Interviewer: A histidine on one of the target's helices lies amid the loops of our nanobody. The target is a bacterial protein of the nuclear transport factor 2 family.

Its sequence is: MQTTRDLTAIGETVHTYFEGMHLGDTARLRQAFHPQAFLFGYFNDAFCHDSLDAWMREVESTPKPAENGEPFDMRIVATDVTGRVATVKVAALYLGLRFTDYLTLAQFGERWQIVNKAYHHD

The starting nanobody is: QVQLQESGGGLVQAGGSLRLSCAASGFTSDIYSNGWYRQAPGKEREFVAWISFDGGLYYADSVKGRFTISRDNAKNTVYLQMNSLKPEDTAVYYCARVDIELVDISNYWGQGTQVTVSS

Here is the predicted structure of the unmutated complex.
């Protein structure tokens, strides 16, 4: 079924994102994200916005969560797919903070990629 | 009901080897990642090794070159081959599994197996 295949592909993209975050693997993150993606959100009550490239540089300079004793604790809360676009709500432990992400994905050929991440932490 | 069961722990002298197994039962996903973590008394749980759903391999710096993670999908079992063991490797070893089923991503942990390395 078309919708089932799309949901599986979206799940693989989001899991690739989770692994990239947990392992600090920028190559995985670049697989999951569209090159022109942007990240917007609130960190310590400040509004932040970053291009993918700027965020990848930040990840490269940050201790890897896995090697810093952090357990893998990331999951999908909700997914909504319409045609060739989707939103995915994520709950994720990252660098000791509990993030909520709203991911927007789009389909490019057979691939689904994250085109936007909006985030907030507790 | 899904389960992860670690085995293969025990007492071994420094310089020896052990092979841990983590048998999975009740899982239906064909797309999954596996990991090993360990926890020594009084310390936080730490990452040891990871094998991604697409075959990517990752190791903590403290075990690289000595430990090897592998997976036999036909047996639903992940392994940790631990060579050149040191007293510092003494810990309870936990296997982890992350399933991808449609868009559902679920994390699972085993109960742990004790590894004790004597000097």
């Amino acid at each position: 079924m078309q919708t089932t295949r799309d949901l599986t592909a979206i799940g693989e993209t989001v899991h690739t994102y989770f692994e990239g975050m947990h392992l600090g693997d920028t190559a995985r993150l670049r697989q999951a994200f569209h090159p022109q993606a942007f990240l917007f959100g609130y960190f310590n009550d400040a509004f932040c916005h970053d291009s993918l490239d700027a965020w990848m540089r930040e990840v490269e300079s940050t201790p890897k969560p896995a090697e810093n004793g952090e357990p893998f604790d990331m999951r999908i809360v909700a997914t909504d797919v319409t045609g060739r676009v989707a939103t995915v709500k994520v709950a994720a432990l990252y660098l000791g903070l509990r993030f909520t992400d709203y991911l927007t994905l789009a389909q490019f050929g057979e691939r689904w990629q994250i085109v936007n991440k909006a985030y907030h932490h507790d | 009901q899904v389960q992860l069961q670690e085995s293969g722990g025990g007492l071994v002298q420094a310089g020896g080897s052990l092979r841990l197994s983590c048998a999975a039962s009740g899982f239906t996903s064909d797309i999954y990642s596996n990991g090993w973590y360990r926890q020594a008394p009084g310390k936080e749980r730490e990452f040891v090794a990871w094998i991604s759903f697409d075959g990517g391999l990752y190791y903590a710096d403290s075990v690289k070159g000595r430990f090897t993670i592998s997976r036999d999908n036909a047996k639903n079992t992940v392994y940790l081959q631990m060579n050149s063991l040191k007293p510092e490797d003494t810990a309870v070893y936990y296997c982890a599994r992350v399933d991808i089923e449609l868009v559902d991503i679920s994390n699972y942990w085993g109960q742990g197996t004790q590894v004790t390395v004597s000097s």

Designer: That is the target's His15, numbering each chain sequentially rather than by an antibody scheme. All structures and outcomes here are computed, not measured. Each step is compared with the working design, the best so far.

Interviewer: Is the Ser33Asn variant, in CDR1, worse at binding than the start?

Designer: Yes, it is predicted to be worse. Serine hydrogen-bonds to the target's His15 and Glu19, while asparagine leaves the binder without a reliable placement. The longer side chain may not fit there.

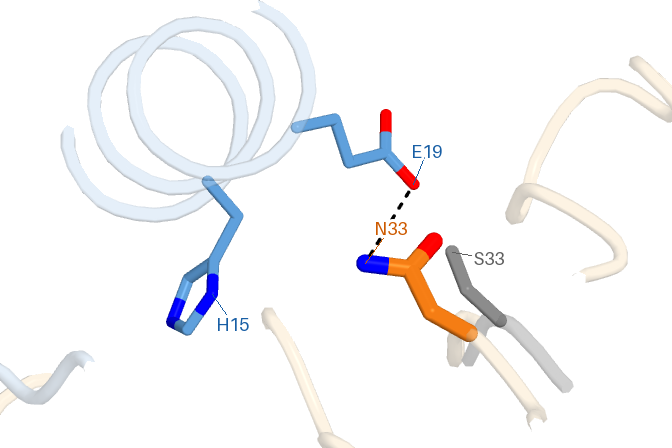
Ser33Asn, with the old side chain gray, the new one orange, and target residues His15 and Glu19 blue. Here and below, any dashes link polar atoms that lie close in one sampled model; only those that persist from model to model count as bonds in the text.

Interviewer: Briefly, what does Val103Ala in CDR3 do to binding?

Designer: It greatly improves predicted binding and enters the working design. Valine rests against the target's Leu7 and Thr79. Alanine keeps both contacts and adds a hydrogen bond between its backbone and that of Leu7, probably because a smaller side chain lets the chains approach.

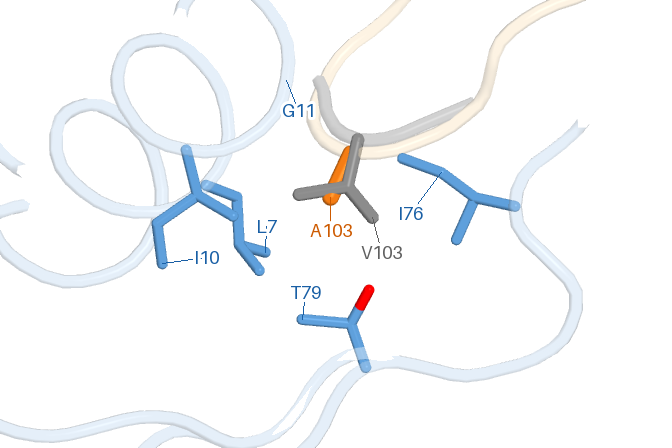
Val103Ala with target residues Leu7, Ile10, Gly11, Ile76 and Thr79.

Interviewer: True or false: Phe53Thr in CDR2 strengthens binding.

Designer: False; modelled binding gets weaker. The ring lies against the target's Glu12 and His15, whereas threonine only grazes His15 and Glu19. It seems too small to cover this stretch of helix.

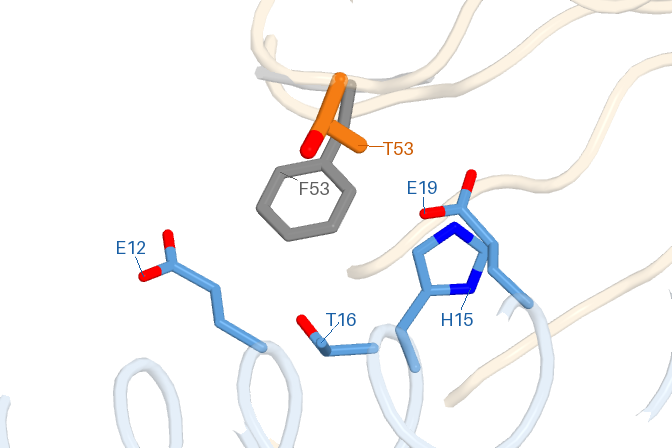
Phe53Thr with target residues Glu12, His15, Thr16 and Glu19.

Interviewer: Does Leu102Ile, in CDR3, bind less well than the working design?

Designer: Yes, far less well in the prediction. Leucine touches the target's Thr4, but isoleucine finds no lasting partner, and the binder's Ala103 loses its backbone bond and its packing against target Leu7 and Thr79. Branching near the backbone may displace the loop.

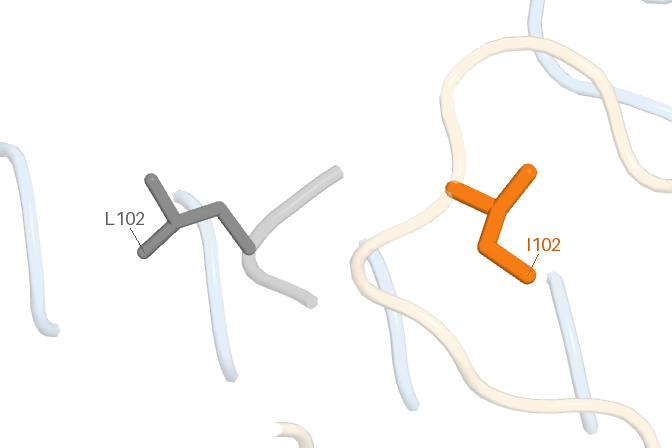
Leu102Ile, with the old binder laid onto the new pose and no target residue close enough to draw.

Interviewer: Could Leu102Pro give a tighter hold?

Designer: No, the expected hold stays similar, so leucine remains. Proline contacts the target's Leu7 instead of Thr4. The binder's Ala103 again loses its backbone bond and its contact with target Thr79, so those losses alone cannot explain isoleucine's result. Staying against Leu7 may be the difference.

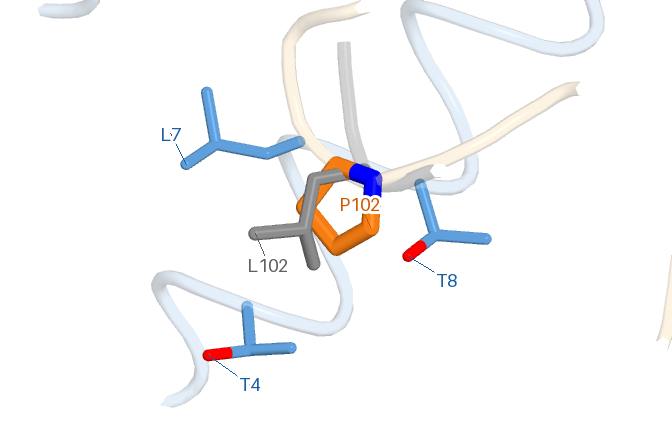
Leu102Pro with target residues Thr4, Leu7 and Thr8.

Interviewer: With Ile31Leu in CDR1 and Ile100His in CDR3 together, would the binder hold more firmly?

Designer: No, it is predicted to hold far less firmly. The binder's Ile31 meets target Glu12, and its Ile100 covers target Gly11 and His15. With both replaced, no dependable arrangement emerges, and neither replacement can be blamed alone.

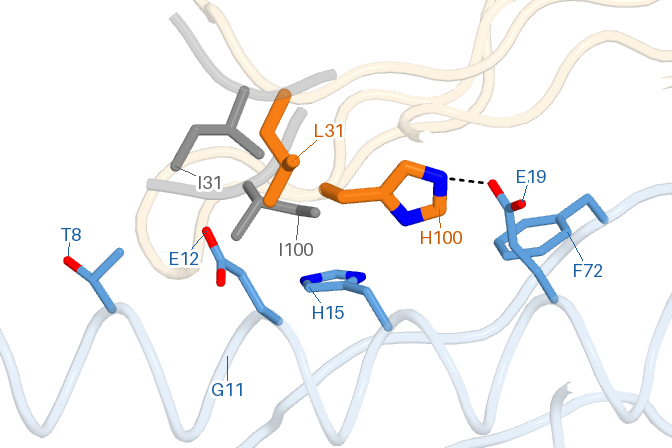
Ile31Leu and Ile100His with target residues including Gly11, Glu12 and His15.

Interviewer: Is Leu102Gly worse at binding than the working design?

Designer: No, it is computed to be equivalent, and leucine stays. Glycine gives up the target's Thr4 and merely brushes Leu7, Thr8 and Gly11, which suggests that the leucine side chain contributes little.

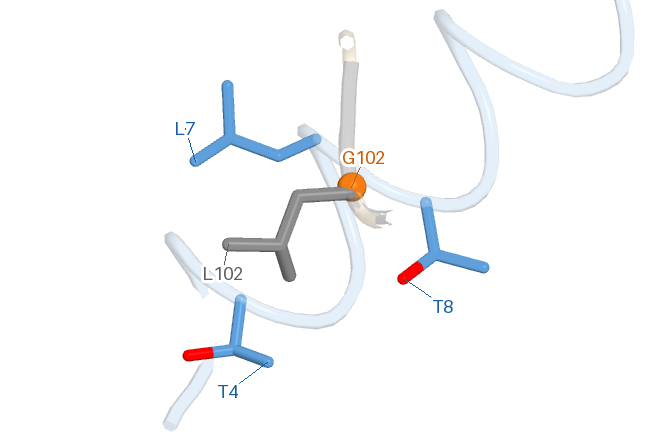
Leu102Gly with target residues Thr4, Leu7 and Thr8.

Interviewer: In brief, how does Ser52Asp in CDR2 affect binding?

Designer: It severely impairs predicted binding. Serine hydrogen-bonds to the target's Glu19; with aspartate, the binder's position becomes uncertain. A negative charge beside that glutamate would probably be repelled, and aspartate cannot donate the bond.

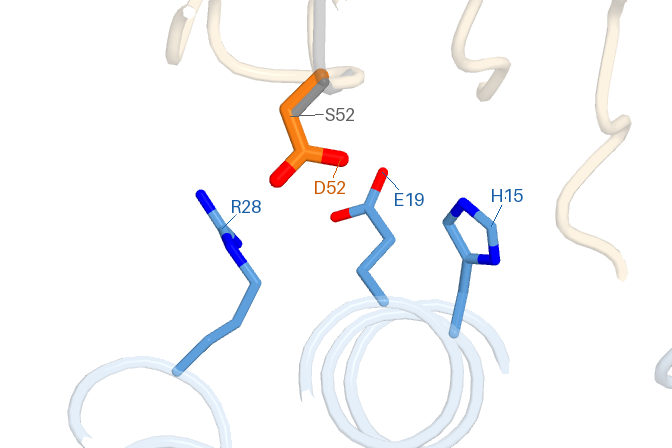
Ser52Asp laid onto the earlier design's pose, with target residues His15, Glu19 and Arg28.

Interviewer: True or false: Val98Thr in CDR3 strengthens binding.

Designer: False; binding is expected to weaken. Valine sits against the target's His15 and Phe72, while the similarly shaped but polar threonine keeps only His15. A new backbone hydrogen bond between binder Phe47 and target Ala66 apparently does not compensate.

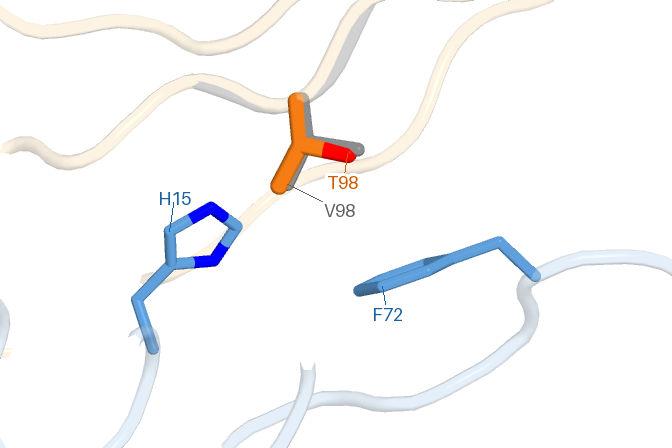
Val98Thr with target residues His15 and Phe72.

Interviewer: Does Val98Tyr bind less well than the working design?

Designer: Yes, far less well, as modelled. Tyrosine keeps valine's partners, reaches the target's Phe18 and Met74, and hydrogen-bonds to the Met74 backbone. Binder Asn107 also gains a bond to the backbone of target Phe72. Yet binder Ala103 loses its hold on target Leu7 and Thr79, so the bulky ring may gain local contacts by prying away another part of the loop.

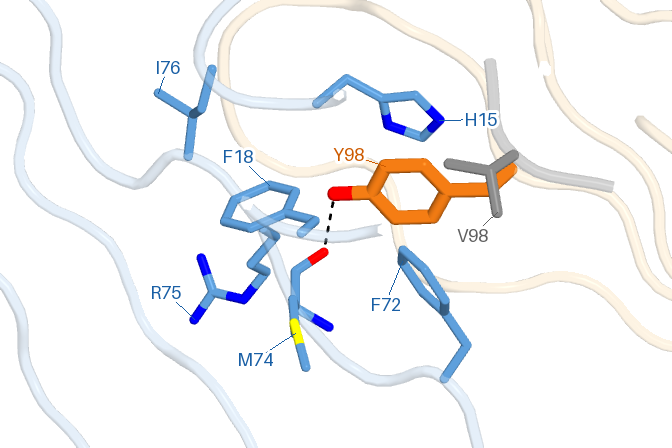
Val98Tyr with target residues including His15, Phe18, Phe72 and Met74.

Interviewer: Could Ile105Pro, also in CDR3, tighten the hold?

Designer: No, the predicted hold is much looser. Isoleucine nestles against the target's Val14, His15, Phe18 and Ile76, a largely hydrophobic patch. Proline yields no trustworthy pose, perhaps because it both covers less surface and constrains the backbone.

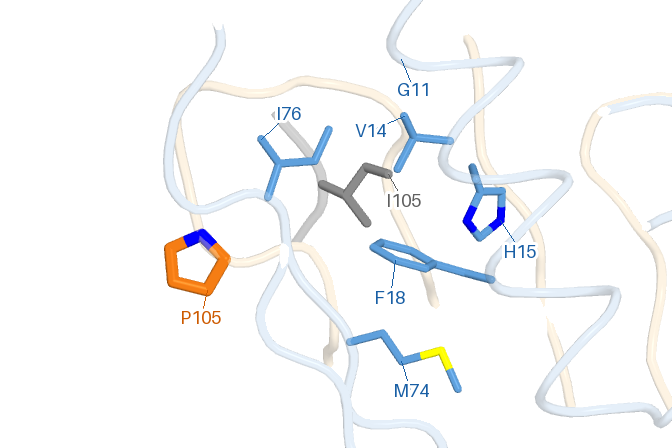
Ile105Pro laid onto the earlier design's pose, with target residues including Val14, His15, Phe18 and Ile76.

Interviewer: With Ser52Ala, would the binder hold more firmly?

Designer: No, far less firmly, by prediction. Alanine loses the hydrogen bond to the target's Glu19 and scarcely reaches it or Arg28, although binder Tyr58 gains packing against that arginine. Taken with the aspartate result, this points to the serine hydroxyl as important.

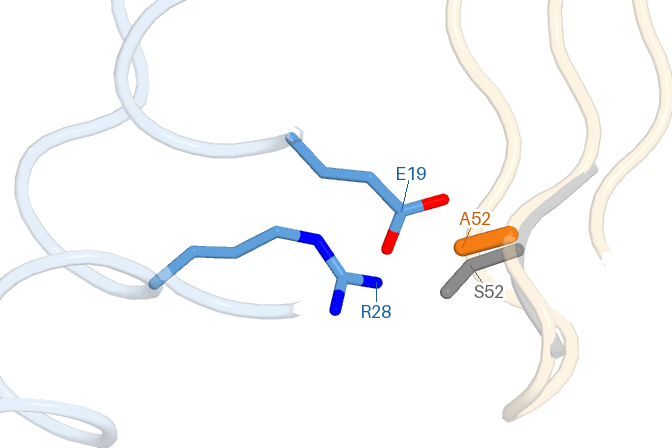
Ser52Ala with target residues Glu19 and Arg28.

Interviewer: Is Gly56Lys, in CDR2, worse at binding than the working design?

Designer: No, it is predicted to be better, and it is carried forward. Glycine hardly touches the target's Arg28, whereas lysine forms a salt bridge with Asp25 in a target loop. Its reach and positive charge plausibly suit that spot.

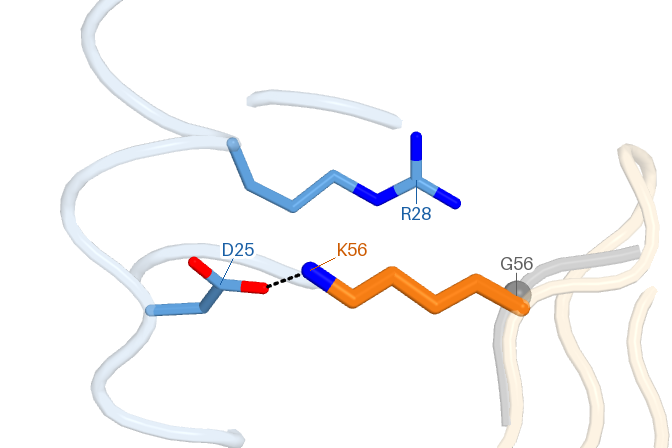
Gly56Lys with target residues Asp25 and Arg28.

Interviewer: Briefly, what about Asp54Asn in the same CDR?

Designer: It sharply impairs computed binding. Aspartate forms a salt bridge with the target's Arg28. With neutral asparagine, the binder sits differently and the side chain hydrogen-bonds to target Glu58 instead. The charge pair likely helps set the binder's orientation.

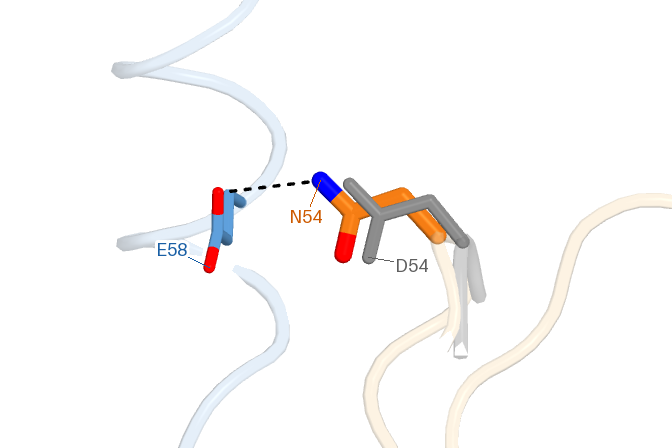
Asp54Asn with target residue Glu58, the old binder laid onto the new pose.

Interviewer: True or false: Val98Thr with Asp104Glu, both in CDR3, strengthens binding.

Designer: False; predicted binding gets much weaker. Threonine again loses the target's Phe72, and glutamate loses aspartate's faint contact with target Ile76, while binder Lys56 gains packing against target Arg28. These small shifts do not explain so large a drop.

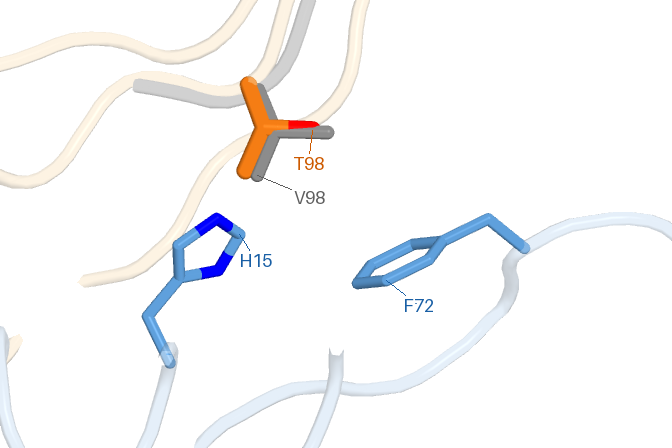
Val98Thr with target residues His15 and Phe72.

Interviewer: Does Val98Ser with Leu102Gly bind less well than the working design?

Designer: No, it is modelled to bind better, and both are kept. Serine only skims the target's His15 and Phe72, where valine packs. Glycine trades leucine's packing against target Thr4 and Leu7 for light contact with Leu7, Thr8 and Gly11. Meanwhile the binder's Ser33, Lys56 and Ile100 gain packing against target His15, Arg28 and Glu12, respectively.

Two smaller residues may let the binder settle, so packing from position 98 seems dispensable in this setting. Glycine alone is neutral in an earlier design, but serine never appears alone, so the credit goes to the pair.

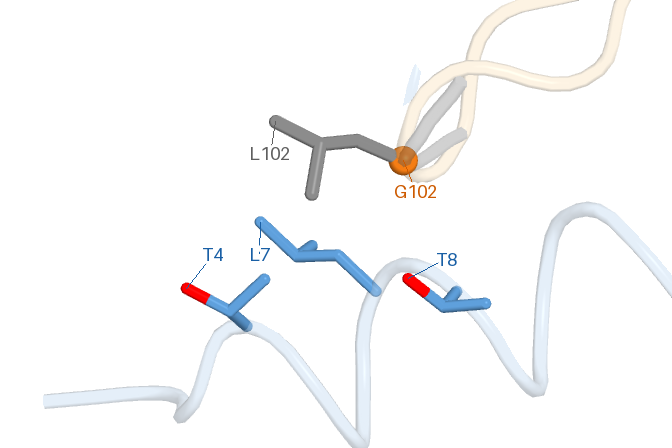
Leu102Gly with target residues Thr4, Leu7 and Thr8.

Interviewer: Which design comes out best overall?

Designer: The one carrying Gly56Lys, Val98Ser, Leu102Gly and Val103Ala. It is predicted to bind far better than the start, with a confidently modelled interface.

Its sequence is: QVQLQESGGGLVQAGGSLRLSCAASGFTSDIYSNGWYRQAPGKEREFVAWISFDGKLYYADSVKGRFTISRDNAKNTVYLQMNSLKPEDTAVYYCARSDIEGADISNYWGQGTQVTVSS

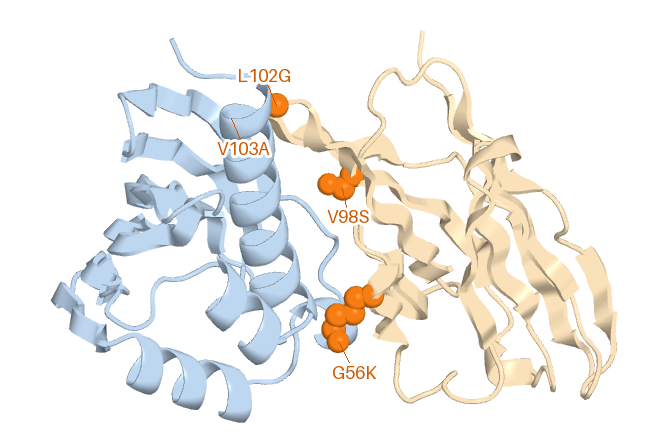
The final complex, with the target pale blue, the binder pale orange, and side chains that differ from the start as orange spheres.

Interviewer: What does this target want from a binder?

Designer: The predictions favor serines at binder positions 33 and 52 to hydrogen-bond with the target's Glu19, and the binder's hydrophobic Phe53, Ile100 and Ile105 around target His15. They favor a negative charge at binder position 54, facing target Arg28, and lysine at 56, although in the final design that lysine lies against Arg28 rather than bridging to Asp25.

In CDR3 they favor small residues: alanine at 103, whose backbone meets target Leu7, and serine at 98 paired with glycine at 102. They disfavor threonine or tyrosine at 98, isoleucine at 102, proline at 105, and losing the hydroxyl at 52, the ring at 53 or the charge at 54.